The target is a winged helix DNA-binding domain-containing protein: MYNELDPVLSTPVRLAVVSALIKMKQADFSYLMEITKTTQGNLSHQLKKLNEAEYIEVIKTFKGNYPHTICKLTAKGRKAFEKYVEDIKKYLHL

The starting binder is a nanobody of 113 residues: DVQLVESGGGLVQPGGSLRLSCAASESSFRSFAMAWYRQGPGEQRELVAVITSDGITNYADSVKGRFTISRDNAKNMVYLLMSNLRPEDTAVYYCNRQLYDPWGQGTQVTVSS

Structure prediction before any mutation:
């Protein structure tokens, strides 16, 4: 049975962000830029979409004296990713 | 559909204290980090304090040890307790939810003898 894949997670940038946050307690904006290979504006837009879905928490904070943005996965986001993985396994014959 | 209403500002002498309040609408307040920013005359808006959804706090160096951010998730409230106020703390203070933040009107804090 091929279940519909979560549309929030069905873009490369958003999937990569959530996938990274499964393994990490948190990730900063610069790291997410590196792993997604996207522009600052597009990453900001995609983080907004994930935040609207309540899949991630966005934390504007400090690193030393400088503004710093950190993202963390929520419980809802973790569950959504785990379901996405189970659903996509059917597509991949796993 | 989220509105943030700041209050609690006023005129205070140096060394004094104020508590700012931020009321958020009934949307999913608990899922968001909340922050206080301030903007002095002719200055850029700057982050003052942040509190995560689970209560982890951080502060600008200029206010560490004097300001305390807190939240009451049941009431959708965020607070900024400001102690030992200095003239350079004079600014309009804004409460904001991350990423999405239409700015409210803010609340004026004036520290003057």
């Amino acid at each position: 049975m091929y279940n519909e894949l979560d549309p929030v997670l069905s873009t490369p940038v958003r999937l990569a962000v959530v996938s990274a946050l499964i393994k990490m307690k948190q990730a900063d904006f610069s790291y997410l830029m590196e792993i997604t290979k996207t522009t600052q504006g597009n990453l900001s837009h995609q983080l907004k979409k994930l935040n609207e879905a309540e899949y991630i928490e966005v934390i504007k904070t400090f690193k030393g004296n400088y503004p710093h943005t950190i993202c963390k996965l929520t419980a809802k986001g973790r569950k959504a990713f785990e379901k996405y993985v189970e659903d996509i396994k059917k597509y991949l014959h796993l | 559909d989220v509105q943030l209403v700041e209050s609690g500002g006023g005129l205070v002498q140096p060394g004094g204290s104020l508590r700012l309040s931020c009321a958020a609408s009934e949307s999913s307040f608990r899922s968001f980090a909340m922050a206080w920013y301030r903007q002095g005359p002719g200055e850029q808006r700057e982050l003052v304090a942040v509190i995560t959804s689970d209560g982890i706090t951080n502060y600008a160096d200029s206010v560490k040890g004097r300001f305390t951010i807190s939240r009451d998730n049941a009431k959708n409230m965020v607070y900024l307790l400001m102690s030992n106020l200095r003239p350079e703390d004079t600014a309009v203070y804004y409460c904001n939810r991350q990423l999405y933040d239409p700015w409210g009107q803010g609340t004026q804090v004036t520290v003057s003898s």

Numbering runs sequentially along each chain, not by an antibody scheme. The site spans a helical stretch of the target (L47, K48, N51), a loop residue (E54) and a strand (E57 to F62). At the start, the binder's CDR1 meets target N51 and I59, while CDR2 and the framework lie along the strand. CDR3 reaches both strand and helix through Q98, L99 and Y100.

Every structure here is predicted, and every outcome comes from scoring those predictions, not from measurement.

## Variant 1: CDR3 and position 33

What happens when the binder takes A33S, Q98I, L99G and Y100W together? The variant is predicted to destabilize the complex greatly. No reliable pose emerges, so there are no new contacts to read. The old side chains touched target L47, K48 and V58 to K60, and isoleucine cannot repeat Q98's side-chain hydrogen bond to the K60 backbone, but no single swap can be blamed.

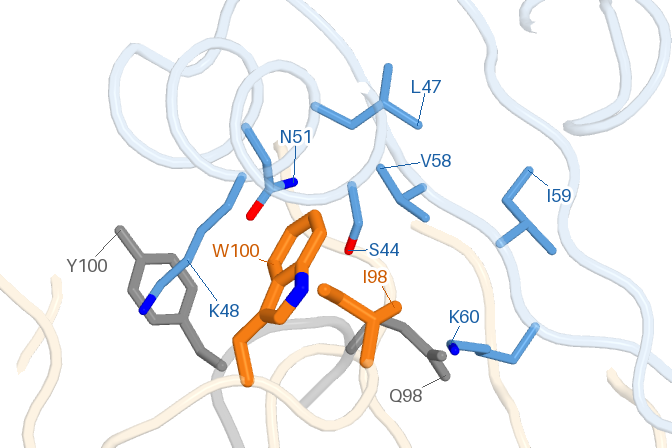
Y100W and Q98I near target K48, V58, I59 and K60, with old side chains gray, new ones orange and target residues blue. These views use one predicted model apiece and draw its polar contacts as dashes; the discussion ignores those that don't recur across predictions.

## Variant 2: a hydroxyl at 33

What does A33S do alone? It leaves the score about level, and the starting design stays. Like alanine, serine rests on target I59, and it adds packing and a backbone hydrogen bond with E57. That bond needs no hydroxyl, which may be why serine offers no advantage.

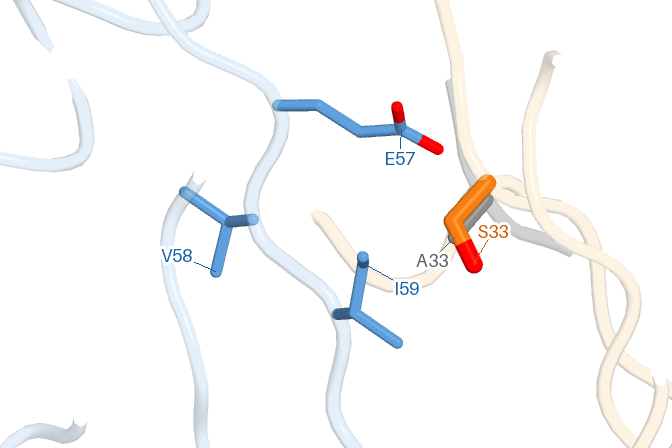
A33S beside target E57, V58 and I59.

## Variant 3: CDR1 and CDR3

How do S28N, S31I, L99G and Y100F fare? They are predicted to stabilize the complex, and all four are carried forward.

The two serines only grazed target E54. Now N28, whose amide suits a carboxylate partner, hydrogen-bonds to it, and I31 packs against it. G99 gives up leucine's contacts with target L47 and V58, but F100 touches N51 and V58 as well as the K48 that tyrosine reached. Trimming position 99 may let the ring settle against the helix, though the credit belongs to the group.

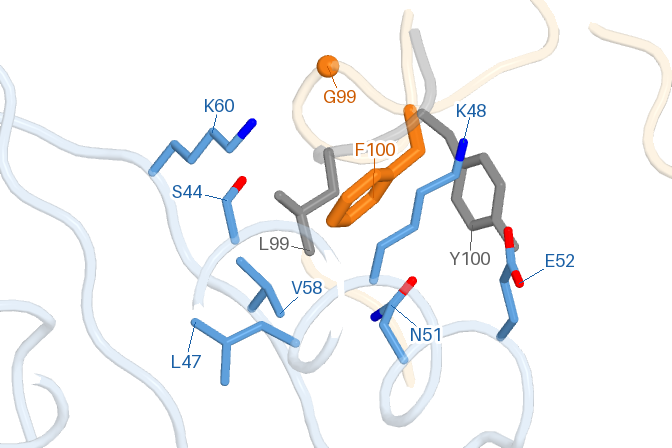
Y100F and L99G near target K48, N51, V58 and K60.

## Variant 4: four ring-bearing side chains

Is there room for N28H, T52Y, Q98W and G99Y? This variant is far inferior by the score to the best design so far, and has no dependable pose. Previously N28 bonded to target E54, T52 lay on I59, and Q98 bonded to K60. Every replacement is larger, so crowding is a plausible cause.

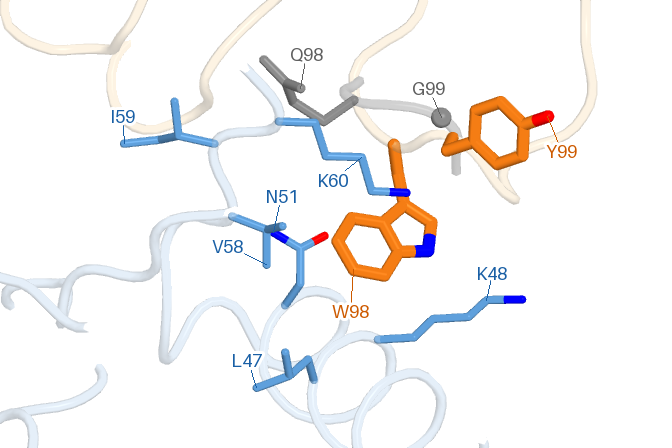
Q98W and G99Y laid onto the earlier design's pose, near target V58, I59 and K60.

## Variant 5: tryptophan at 34

Does M34W matter? The predicted stability hardly moves, and the swap is not kept. Neither methionine nor tryptophan makes lasting contact with the target, which fits a position that usually points into the nanobody's core.

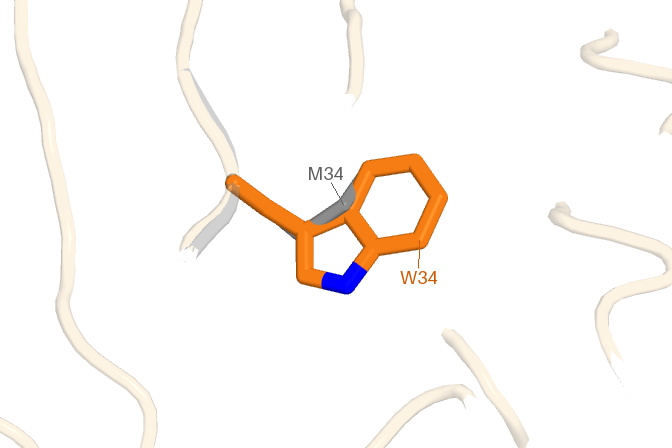
M34W, with no target residue close enough to draw.

## Variant 6: all three loops

What about N28H, A33I, S53D and Q98Y? A large destabilization is predicted, and the binder cannot be placed with confidence. Binder A33 and S53 both hydrogen-bonded to target E57. Aspartate would bring a negative charge to that glutamate, and isoleucine might crowd it. The bonds from N28 to target E54 and from Q98 to K60 are also at stake, so the cause remains open.

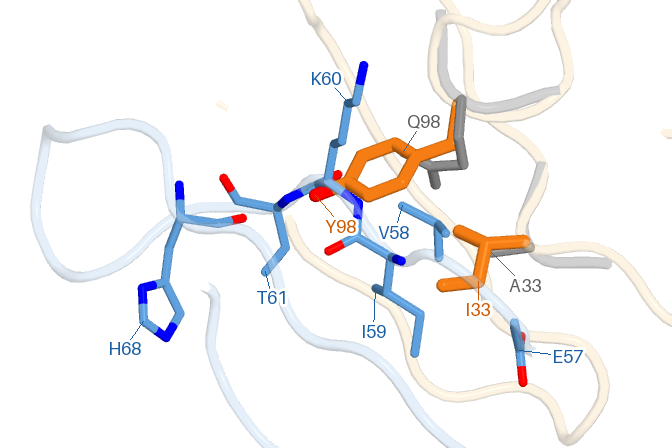
Q98Y and A33I laid onto the earlier design's pose, near target E57, I59 and K60.

## Variant 7: positions 28, 54, 97 and 99

How does the binder respond to N28F, D54A, R97G and G99T? By the score it is much inferior, with no trustworthy pose. Binder D54, R97 and G99 only brushed target K72, N51 and K60, respectively. Phenylalanine cannot make N28's hydrogen bond to target E54, but that hardly explains so large a fall. Moving a glycine within CDR3 might also reshape the loop.

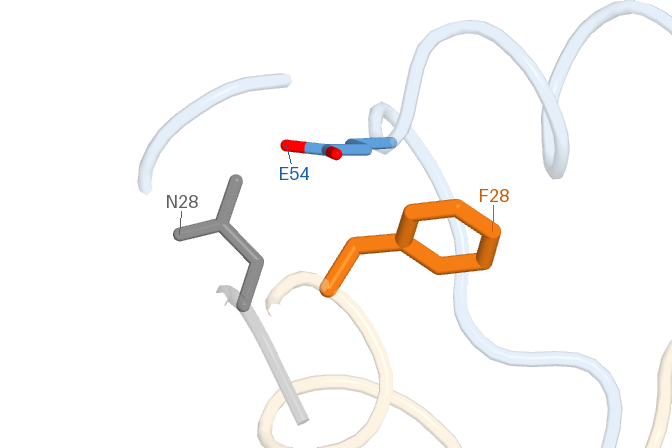
N28F beside target E54.

## Variant 8: CDR2 and position 100

What follows from T52V, S53F, Y59N and F100M? The set is predicted to destabilize the complex severely, and its placement is uncertain. Binder T52 lay on target I59, and Y59 only skimmed F62. The likelier costs are losing the S53 hydroxyl beside target E57 and the flat F100 ring against K48, N51 and V58.

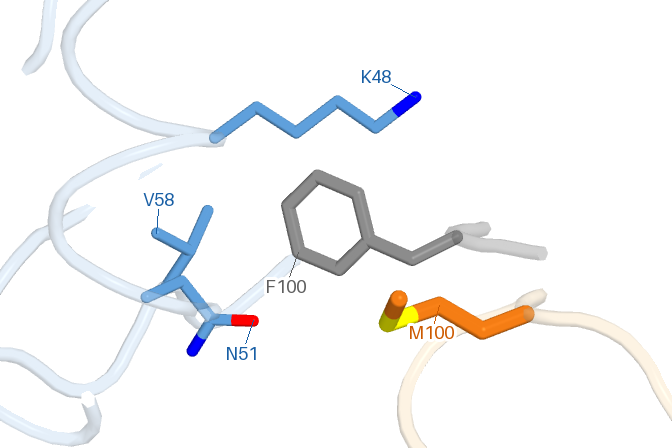
F100M near target K48, N51 and V58.

## Variant 9: positions 34 and 97

What if M34W is paired with R97K? The pair is superior by the score and joins the best design so far.

W34 still has no steady target contact, and K97 grazes target N51 just as arginine did. Nearby, binder Q98 gains packing on target V58, perhaps through a small shift of CDR3, but the contacts explain little. Since M34W alone was neutral, the gain seems to need R97K, either by itself or with the tryptophan.

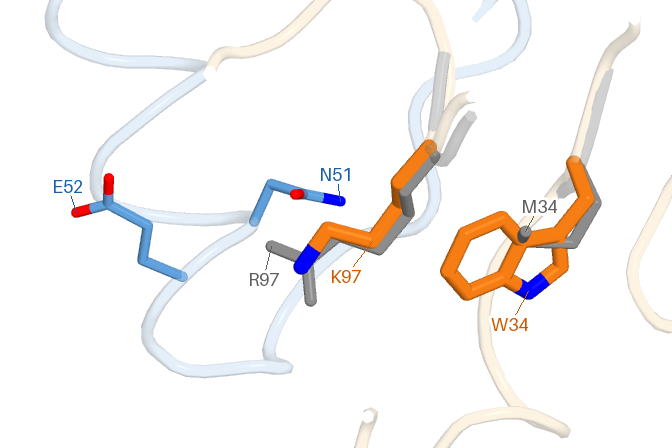
R97K and M34W, with target N51 and E52.

## Variant 10: positions 58 and 59

Can the binder accommodate N58V and Y59F? They are predicted to destabilize the complex, and are dropped. N58 hydrogen-bonded to target T61 and the backbone of F62, whereas valine only packs on F62. Binder V50 also loses its contact with T61. Position 59 skims target F62 with either ring, so the missing hydrogen bonds are the likelier cause.

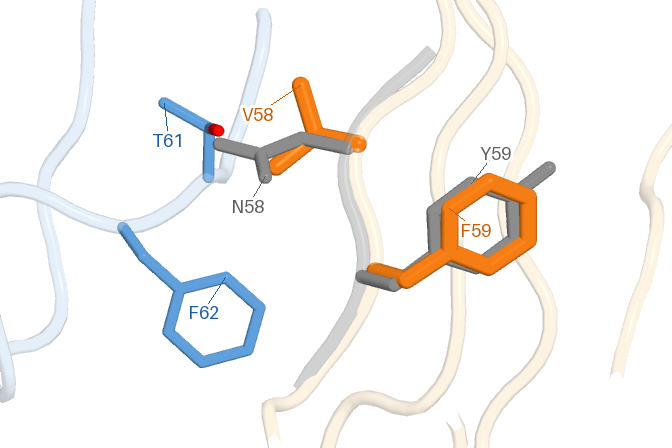
N58V and Y59F beside target T61 and F62.

## Variant 11: positions 28 and 98

Where do N28L and Q98G leave the design? They leave it about even by the score, and the pair is not adopted. Leucine packs on target E54 but lacks asparagine's hydrogen bond. Glycine loses Q98's bonds to target K60 and most of its packing on the strand. Meanwhile, binder L47 reaches target K60, and F100 reaches the target's own L47. Gains and losses may be cancelling.

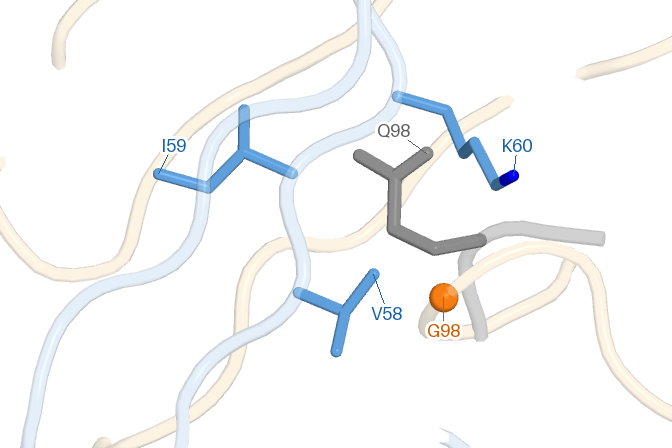
Q98G beside target V58, I59 and K60.

## Variant 12: along the strand

What comes of A33L, V50T, S53R and Q98V? Predicted stability falls sharply, and no convincing pose is found. All four positions met the target strand: A33 at E57 and I59, V50 at T61, S53 at E57, and Q98 from V58 to K60. Arginine might seem a good partner for E57, but it and leucine may be too large for places that held serine and alanine.

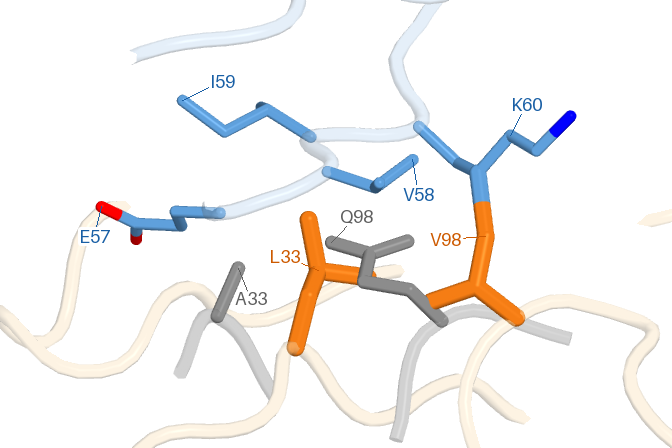
Q98V and A33L near target E57, V58, I59 and K60.

## Variant 13: three charges and a leucine

How do I31R, S53E, Y59E and F100L compare with the best design so far? They are far inferior by the score, and the binding geometry is unresolved. Arginine could in principle pair with target E54, where I31 packed. But glutamate at binder position 53 would face the like-charged target E57, and leucine lacks the ring that spanned K48, N51 and V58. Either could contribute.

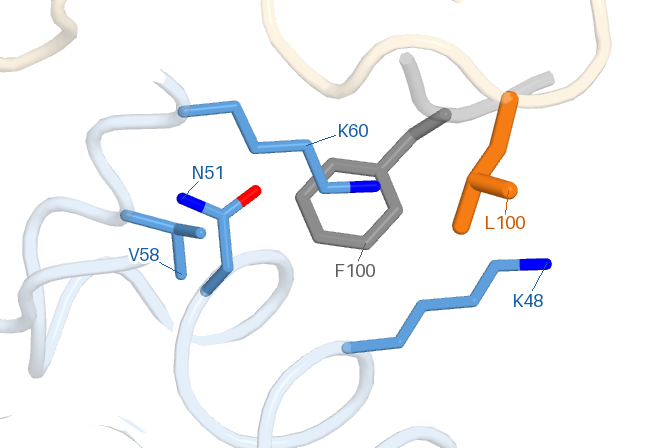
F100L laid onto the earlier design's pose, near target K48, N51 and V58.

## Variant 14: positions 27 and 59

Do S27K and Y59F make a difference? They are predicted to leave stability essentially unchanged, and neither is retained. S27 grazed target E54, while lysine finds no steady partner despite its opposite charge. Binder F59 skims target F62 as tyrosine did. This apparent tolerance of Y59F points to N58V as the costly swap in variant 10.

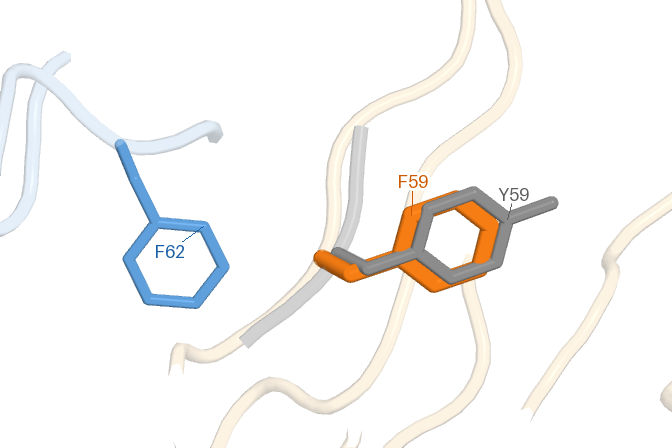
Y59F beside target F62.

## Variant 15: glycine at 98

What does Q98G do on its own? It is predicted to stabilize the complex, and is carried forward.

Glutamine packed on target V58, I59 and K60 and hydrogen-bonded to K60, whereas glycine only brushes V58 and K60. In exchange, binder L47 and V50 now pack on target K60, and F100 adds target L47. Removing the side chain seems to let these hydrophobic residues close in. Variant 11 differs only by N28L, so that swap evidently cancelled the gain, probably by losing the hydrogen bond to target E54.

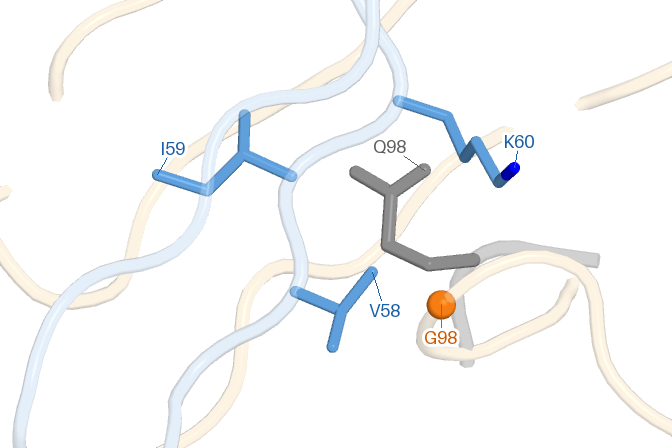
Q98G beside target V58, I59 and K60.

## Variant 16: CDR2 and CDR3

What is the effect of S53Y, Y59E, G98I and F100W? A major destabilization is predicted, with no credible pose, so none is kept. Tyrosine replaces the small serine bonded to target E57, isoleucine refills the space beside K60, and tryptophan enlarges a ring already touching target L47, K48, N51 and V58. Excess bulk is a reasonable but unproven explanation.

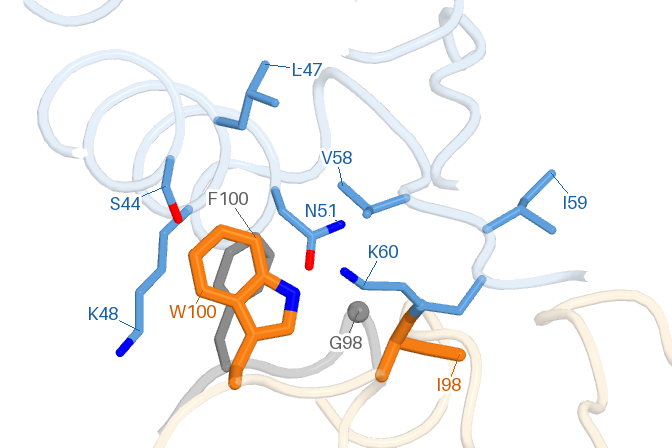
F100W and G98I near target L47, K48, N51, V58 and K60.

## What this target wants

The best design overall is variant 15: DVQLVESGGGLVQPGGSLRLSCAASESNFRIFAWAWYRQGPGEQRELVAVITSDGITNYADSVKGRFTISRDNAKNMVYLLMSNLRPEDTAVYYCNKGGFDPWGQGTQVTVSS

It carries S28N, S31I, M34W, R97K, Q98G, L99G and Y100F. It is far superior to the start by the score, and its interface is predicted with confidence.

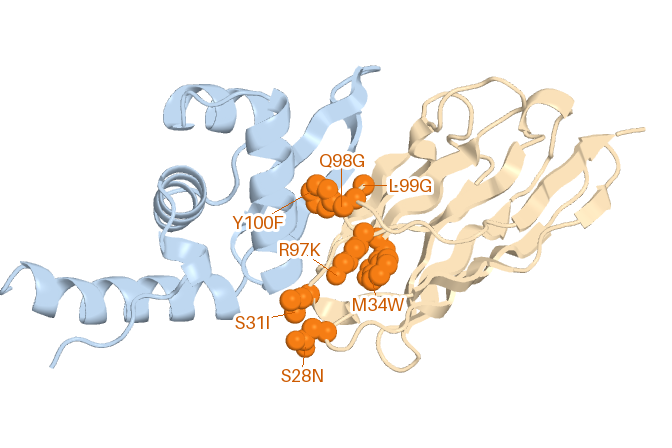
The whole final complex, with the target pale blue, the binder pale orange and side chains that differ from the start as orange spheres.

The predictions favor polar partners at three places: binder N28 for target E54, S53 for E57, and N58 for T61 and the F62 backbone. Around these they favor close, mostly hydrophobic packing: binder I31 and F32 near target E54, A33 and T52 on I59, and L47, V50 and A60 along target K60 to F62.

In CDR3, they favor glycine at 98, with G99 and a phenylalanine at 100 that spans target L47, K48, N51 and V58. K97 with W34 helps for reasons that remain unclear.

They argue against hydrophobic replacements for binder N28 or N58, and against bulk at 98. Large residues at 33, large or acidic ones at 53, and replacements for F100 also look risky, though these appear only among several simultaneous swaps. Whether any of these designs really binds is unknown.